Client: The target is an acyl carrier protein from Actinomycetes.

Target sequence: MTTVNQTAPSPAADAPAEASVSAPADAQAVLAEISGMLRTMLDEYGLDDIEVTMETRFTEDLELESIDLVTLAGSLEARYGRQVNFAEFVADLELDEIIDLTVGQLVEYVVRCLRAARER

Starting minibinder: SNYMFEKILDLLRFLKDKDYDPEIAYAILKQWLKVAAGEVSEETKEEVEEIRDEVEDKEIKEALDDLIDLVEEVLEEQNN

The two are predicted to dock like this:
């Protein structure tokens, strides 16, 4: 039980498919993927019935704590690769902004990162 | 850097287990994320020292001293 809930992605060039592949630069698609990560985490708490929207707050609505945000950061990097850097995103935020962070803010950040990576 | 990541997670778990003020835990998370992003400065060191001074638990203070040492190491690497 040492790996994160989603196993590391297929590594080979001949496996189309999964993590780090051509992730959609679309807010609705990214929201769906992040919601899946969150439901996996919440399932361990018995709270997998919570609806996740762009306005959902990580702390107040999902009751996630600082350690859970670290766990989420790992899932994001596993799914989206190095072009998504949760630490950089949060480092520019004030403490109250981190505590009040919404899923939508993260979704918008991820979409910006994926679009920027395509322009490279 | 895996050692650093494990130390920070242990500290956050420890704060959670003691039911410590959640704002302290988020303040520590912010400083850790600055270290991970490579955005460490002398101000980062001062901010961690301020958090350490607010904490009364001896074991948490010792863990925060370890974080301060890590910040100092990163600052030294930036100067080289």
């Amino acid at each position: 039980m040492t790996t994160v809930n989603q196993t590391a992605p297929s590594p080979a060039a001949d496996a189309p498919a999964e993590a780090s592949v051509s992730a959609p630069a679309d807010a609705q698609a990214v929201l769906a993927e992040i919601s899946g990560m969150l439901r996996t985490m919440l399932d361990e708490y018995g709270l997998d019935d919570i609806e996740v929207t762009m306005e959902t707050r990580f702390t107040e609505d999902l009751e996630l704590e600082s350690i859970d945000l670290v766990t989420l950061a790992g899932s994001l990097e596993a799914r989206y690769g190095r072009q998504v850097n949760f630490a950089e995103f949060v480092a520019d935020l004030e403490l109250d902004e981190i505590i009040d962070l919404t899923v939508g803010q993260l979704v918008e950040y991820v979409v910006r990162c994926l679009r920027a990576a395509r322009e490279r | 850097s895996n050692y650093m990541f494990e130390k920070i997670l242990d500290l956050l778990r420890f704060l959670k287990d003691k039911d410590y003020d959640p704002e302290i835990a988020y303040a520590i998370l912010k400083q850790w994320l600055k270290v991970a992003a490579g955005e460490v400065s002398e101000e980062t060191k001062e901010e961690v020292e301020e958090i350490r001074d607010e904490v009364e638990d001896k074991e948490i203070k010792e863990a925060l001293d370890d974080l301060i040492d890590l910040v100092e190491e990163v600052l030294e690497e930036q100067n080289n």

Consultant: All structures and binding outcomes here are computed rather than measured.

Client: What do Tyr26→Arg and Leu33→Ile do to the binder?

Consultant: Predicted affinity is lower. Both sit in the binder's second helix, but neither the start nor this variant docks convincingly, so contacts offer no explanation.

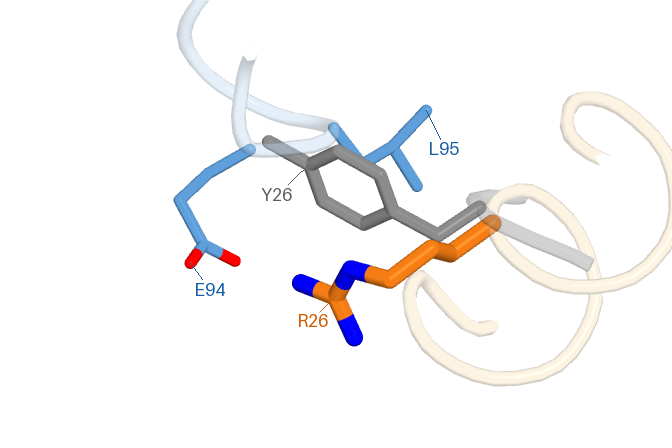
Tyr26→Arg near target Glu94 and Leu95, with the old side chain overlaid in gray, the new one in orange and target residues in blue. Throughout, dashed lines are the polar contacts of just the one model drawn; the text goes by what most predictions agree on, which may be fewer bonds.

Client: And Leu9→Phe, Tyr26→Val and Leu33→Phe?

Consultant: They are predicted to be harmful. Adding aromatic rings to both helices while removing one at 26 leaves the placement uncertain.

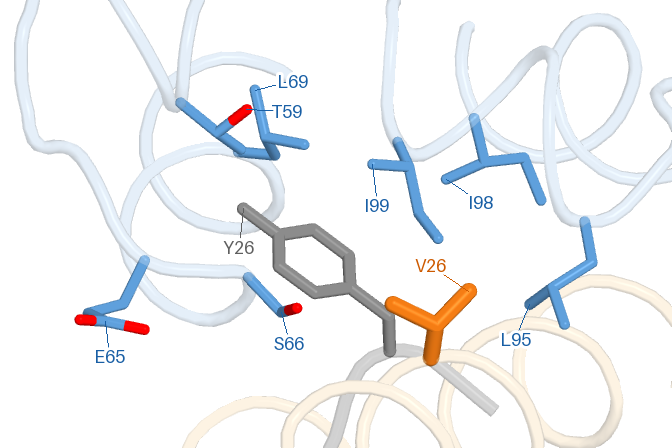
Tyr26→Val with target Ser66, Leu69 and Ile98.

Client: What about Glu23→Gln, Tyr26→Leu and Ala37→Lys?

Consultant: The calculation disfavors them. The second helix becomes more positive, but no dependable interface emerges.

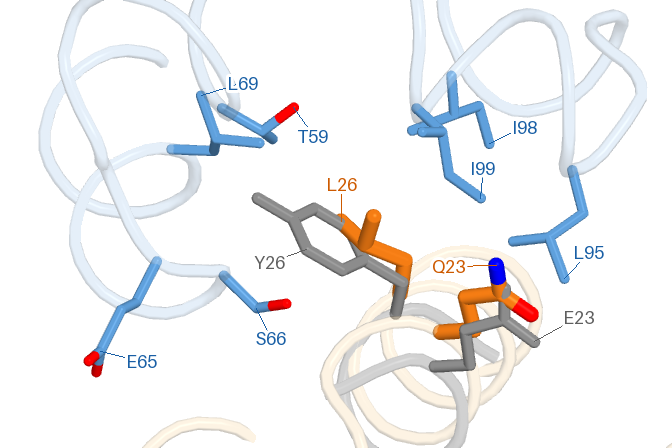
Tyr26→Leu and Glu23→Gln with target Leu69, Leu95 and Ile99.

Client: Suppose we make Leu12→Ala, Arg13→Leu and Leu33→Val.

Consultant: That is predicted to be deleterious. Two leucines shrink and a first-helix charge disappears, with the binding mode still unresolved.

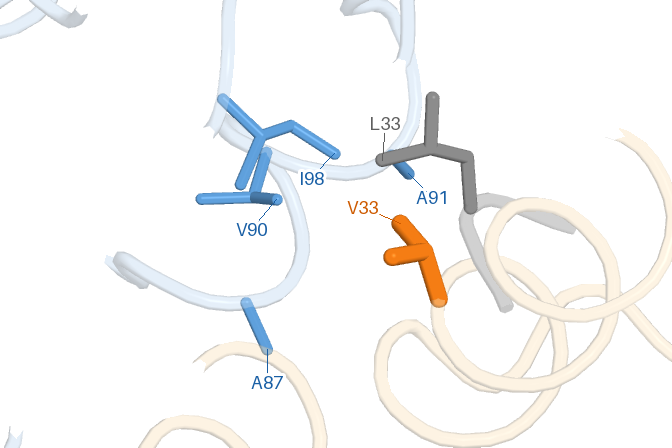
Lys-free overlay of Leu33→Val with target Ala87, Val90 and Ala91.

Client: How do Lys30→His and Ala37→Pro fare?

Consultant: Predicted affinity drops. Proline can disrupt a helix, although without a reliable complex that cause is a guess.

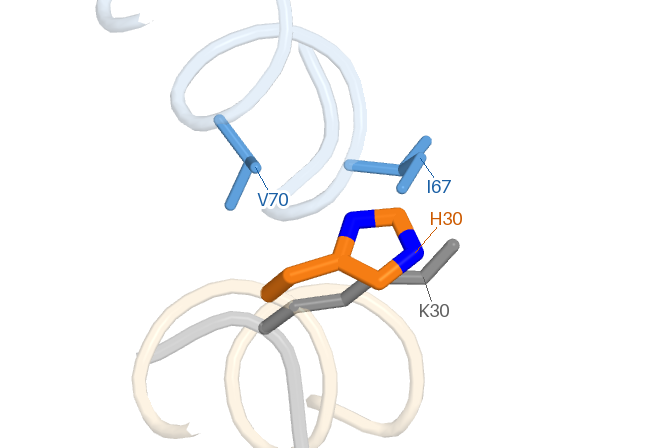
Lys30→His overlaid near target Ile67 and Val70.

Client: Phe5→Trp, Leu9→Phe and Ala37→Glu?

Consultant: These are predicted to be harmful. The first helix gains bulk and the second an acid, yet the binder finds no settled position.

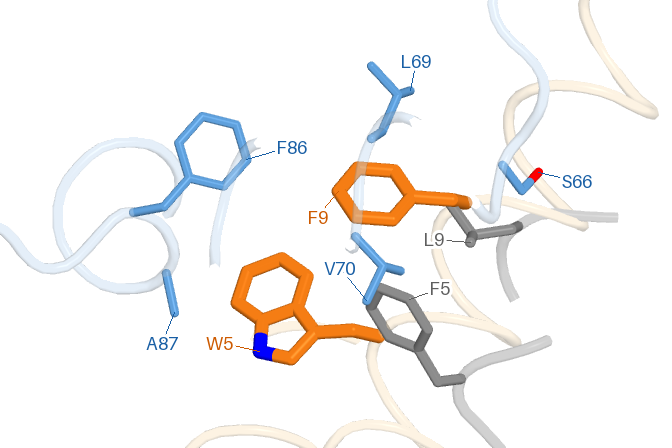
Leu9→Phe and Phe5→Trp overlaid near target Leu69, Val70 and Phe86.

Client: What of Glu23→Ile, Ala27→Phe and Lys30→Tyr?

Consultant: This variant is disfavored by the calculation. A more hydrophobic stripe along the second helix does not define an interface.

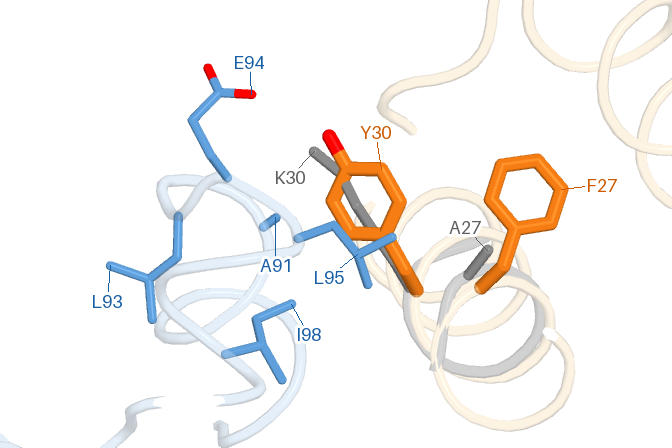
Lys30→Tyr and Ala27→Phe with target Leu93, Leu95 and Ile98.

Client: How about Phe5→Ile, Tyr26→Phe and Lys30→Met?

Consultant: Predicted affinity is below the start's. A hydroxyl and a charge are removed, and the docking remains too uncertain to interpret.

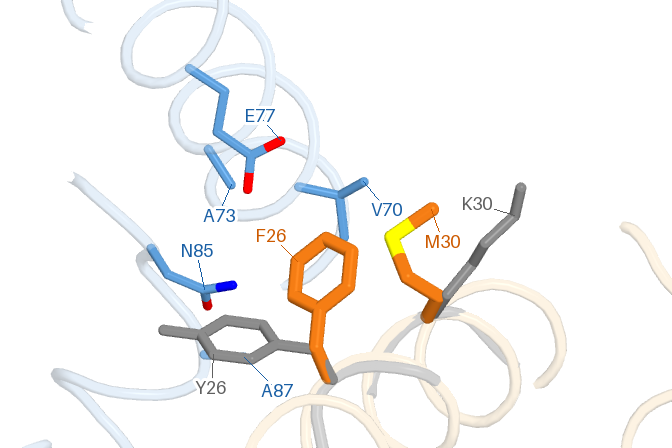
Tyr26→Phe and Lys30→Met overlaid near target Val70, Ala73 and Ala87.

Client: And Lys30→Gln with Lys34→Ile?

Consultant: The pair is predicted to be deleterious. The second helix loses two positive charges, with no trustworthy contacts to compare. The start is still the best design so far.

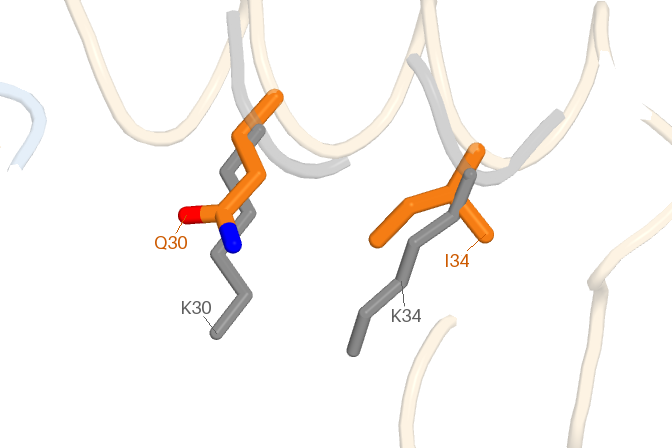
Lys30→Gln and Lys34→Ile overlaid, with no target residue close enough to draw.

Client: What happens with Lys16→Arg, Tyr26→Phe and Leu33→Met?

Consultant: Predicted affinity is much higher, and a well-defined complex appears. In the first helix, Arg16 lies against target Glu65. Phe26 nestles among target Thr59, Glu65, Ser66, Leu69, Ile98 and Ile99, while Met33 reaches target Leu69, Phe86, Ala87, Val90 and Ala91.

A nonpolar ring and a flexible methionine plausibly suit these largely hydrophobic patches. No single mutation can take the credit, and Phe26 has already appeared in a disfavored combination. All three carry forward.

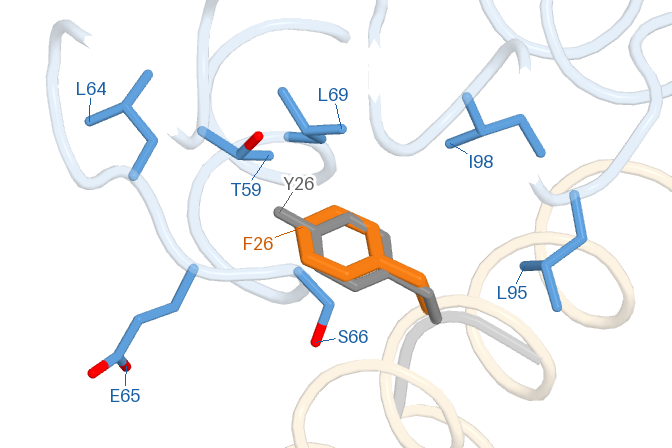
Tyr26→Phe among target Thr59, Glu65, Ser66, Leu69 and Ile98.

Client: From there, what do Phe14→Ser and Ala25→Gly do?

Consultant: They are predicted to be beneficial, and both are kept. Binder position 14 makes no lasting contact either way, and 25 only grazes target Ser66 before and after. Binder Phe5 now meets target Val70. Losing the methyl at 25 might let the helices settle differently, but the local contacts don't explain the gain.

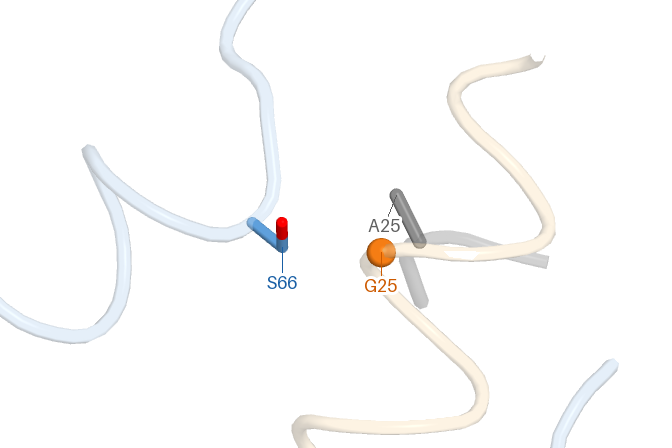
Ala25→Gly beside target Ser66.

Client: What about Ile8→Leu, Leu11→Ala and Ala27→Lys?

Consultant: The calculation favors them, making this the best design so far. Binder Leu8 rests on target Val70, which Ile8 did not steadily reach, perhaps because leucine branches farther from the backbone. Position 11 stays off the interface, and Lys27 touches target Leu95 as alanine did. The added hydrophobic contact is a plausible contributor, though it isn't isolated.

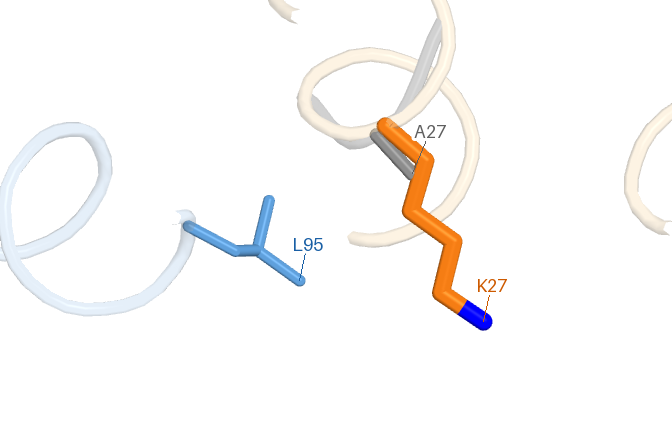
Ala27→Lys beside target Leu95.

Client: And Arg13→Val, Phe26→Tyr and Leu29→Met?

Consultant: Predicted affinity is lower. Val13 retains the contact with target Ile67, Tyr26 adds a hydrogen bond to the backbone of target Leu64, and Met29 extends beyond target Ser66 and Leu69 to Val70. However, binder Arg16 stops leaning on target Glu65 and Ile67, and binder Lys30 leaves target Leu95. The new bond may not repay the cost of burying a hydroxyl.

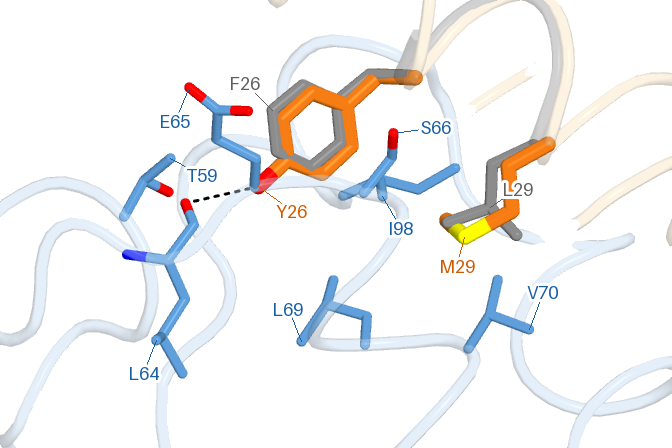
Phe26→Tyr and Leu29→Met with target Leu64, Ser66, Leu69 and Val70.

Client: How do Leu8→Val, Leu12→Phe and Ala37→Arg do?

Consultant: They are predicted to be very harmful, and the binder no longer docks reliably. Leu8 was touching target Val70, Leu12 target Ser66 and Ile67, and Ala37 target Ala87 and Glu88. Valine may fall short, while phenylalanine or arginine may crowd a close fit.

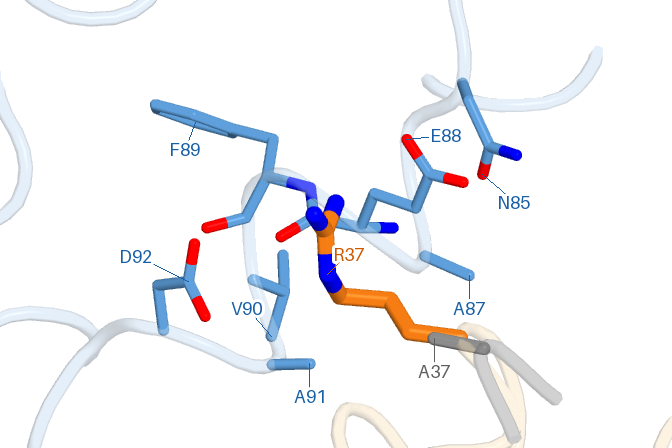
Ala37→Arg laid onto the earlier complex, near target Ala87, Glu88 and Ala91.

Client: What of Leu12→Phe with Glu23→Ile and Phe26→Thr?

Consultant: The calculation strongly disfavors them. Phe12 holds target Ile67 but loses Ser66. Position 23 gives up target Leu95 and only brushes Ile99. Thr26 touches target Leu95, Ile98 and Ile99 but abandons Glu65, Ser66 and Leu69, suggesting it is too small for the ring's space.

Binder Arg13 and Arg16 also lose contacts, and binder Glu39 approaches the like-charged target Glu88. New contacts from binder Lys30 and Met33 to target Ala91 don't compensate.

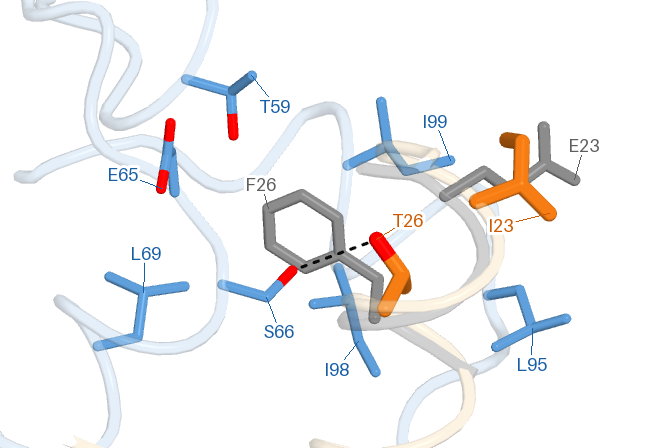
Phe26→Thr and Glu23→Ile with target Ser66, Leu69, Leu95 and Ile99.

Client: Glu23→Lys and Lys34→Met?

Consultant: These are predicted to be neutral, and neither is kept. Position 23 still touches target Leu95, and 34 target Ala91, although binder Lys30 slips off Leu95. Both contacts probably rely on the side chains' carbon stems more than their charges.

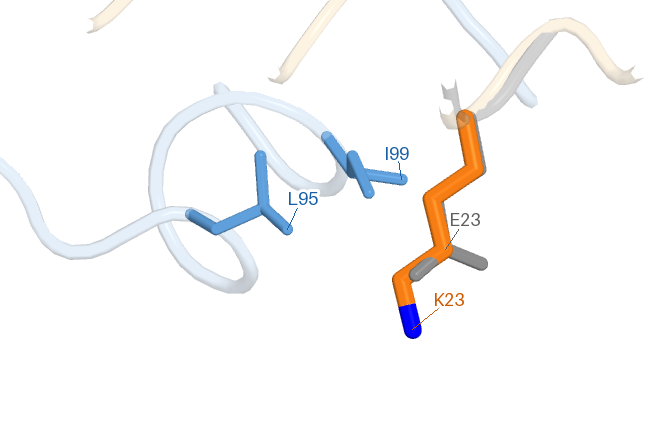
Glu23→Lys with target Leu95 and Ile99.

Client: What about Phe5→Tyr, Leu12→Val and Lys30→Met?

Consultant: Predicted affinity falls. Tyr5 only skims target Val70, while Val12 keeps target Ser66 and Ile67. Met30 preserves the packing against target Leu95 and Ile98 but cannot donate lysine's hydrogen bond to the backbone of target Leu93. Binder Arg16 exchanges its packing on target Glu65 and Ile67 for a salt bridge to Glu65. Either the weaker ring contact or the missing hydrogen bond could matter.

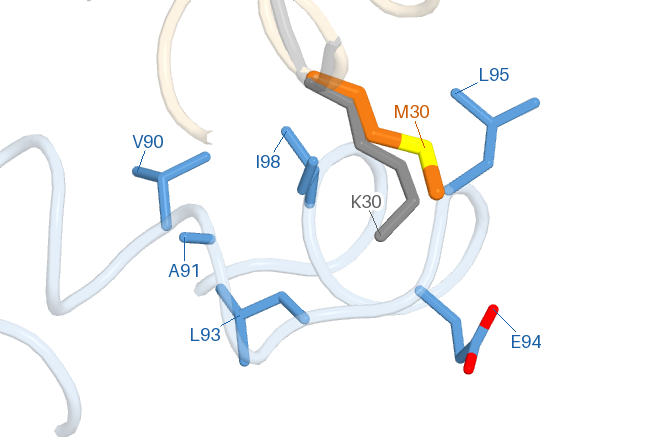
Lys30→Met with target Leu93, Leu95 and Ile98.

Client: And Gly25→Ala with Met33→Leu?

Consultant: Restoring these starting residues is predicted to be strongly deleterious. Their neighbors are unchanged: target Ser66 for 25, and target Phe86, Ala87 and Val90 for 33. Elsewhere, binder Arg16 gains a salt bridge to target Glu65 but loses its hydrogen bond to Tyr45 and its contact with Ile67, and binder Lys30 leaves target Leu95.

Ala25 was compatible with a well-defined complex earlier, so branched leucine may fit less well than methionine, but the two effects aren't separated.

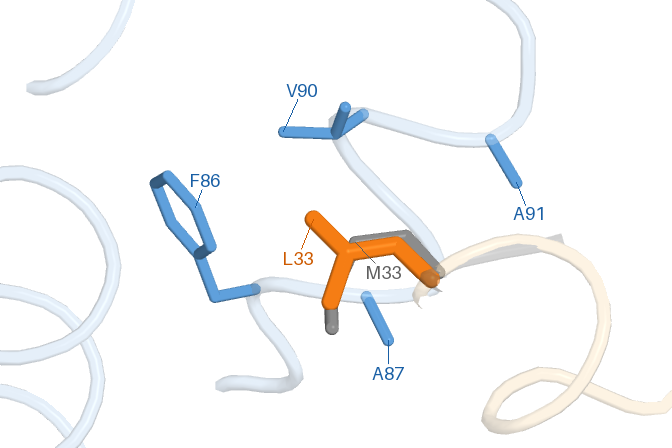
Met33→Leu with target Phe86, Ala87 and Val90.

Client: How about Glu23→Lys with Glu56→Asp?

Consultant: Predicted affinity is essentially unchanged, so neither is adopted. Lys23 again maintains the contact with target Leu95, and binder position 56, in a loop, has no steady partner with either acid.

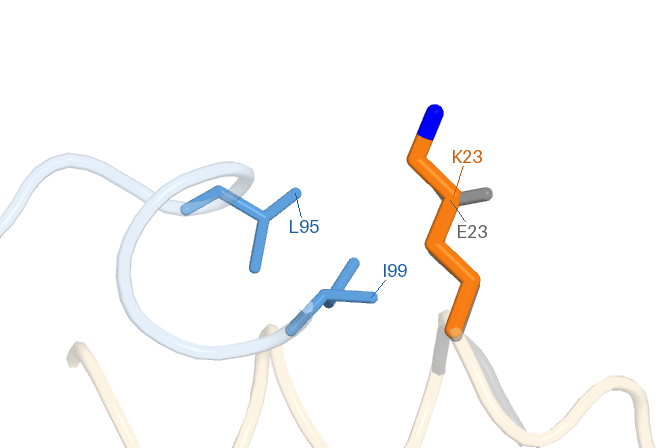
Glu23→Lys near target Leu95 and Ile99.

Client: Which design is best overall?

Consultant: The one carrying Ile8→Leu, Leu11→Ala, Phe14→Ser, Lys16→Arg, Ala25→Gly, Tyr26→Phe, Ala27→Lys and Leu33→Met. Its predicted affinity is far higher than the start's, with a confidently modelled interface.

Final sequence: SNYMFEKLLDALRSLRDKDYDPEIGFKILKQWMKVAAGEVSEETKEEVEEIRDEVEDKEIKEALDDLIDLVEEVLEEQNN

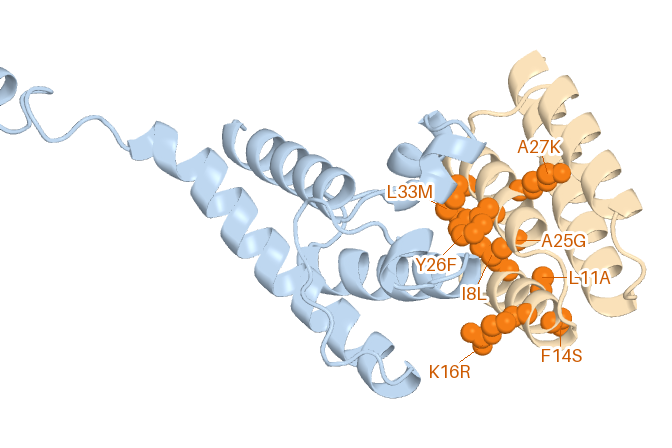
The final complex, with the target pale blue, the binder pale orange and side chains that differ from the start as orange spheres.

Client: What does this target want from a binder?

Consultant: The predictions favor two helices presenting a mostly hydrophobic face. On the binder's first helix, Phe5, Leu8 and Leu9 cover target Val70, Leu12 and Arg13 meet target Ile67, and Arg16 lies along target Glu65 while hydrogen-bonding to Tyr45.

On the second, they favor a nonpolar ring at 26 against target Leu69, Ile98 and Ile99, leucine beside it at 29, and flexible methionine at 33 against target Phe86, Ala87 and Val90. Lys30 supplies both packing and a hydrogen bond to the target's Leu93 backbone. Small residues suit 25 and 37, while 23 accepts either charge.

They disfavor combinations that put phenylalanine at 12, shrink or add a hydroxyl to the ring at 26, remove the donor at 30 or restore leucine at 33. Because mutations came in groups, these individual preferences remain inferences, and an extra hydrogen bond or salt bridge does not guarantee higher predicted affinity.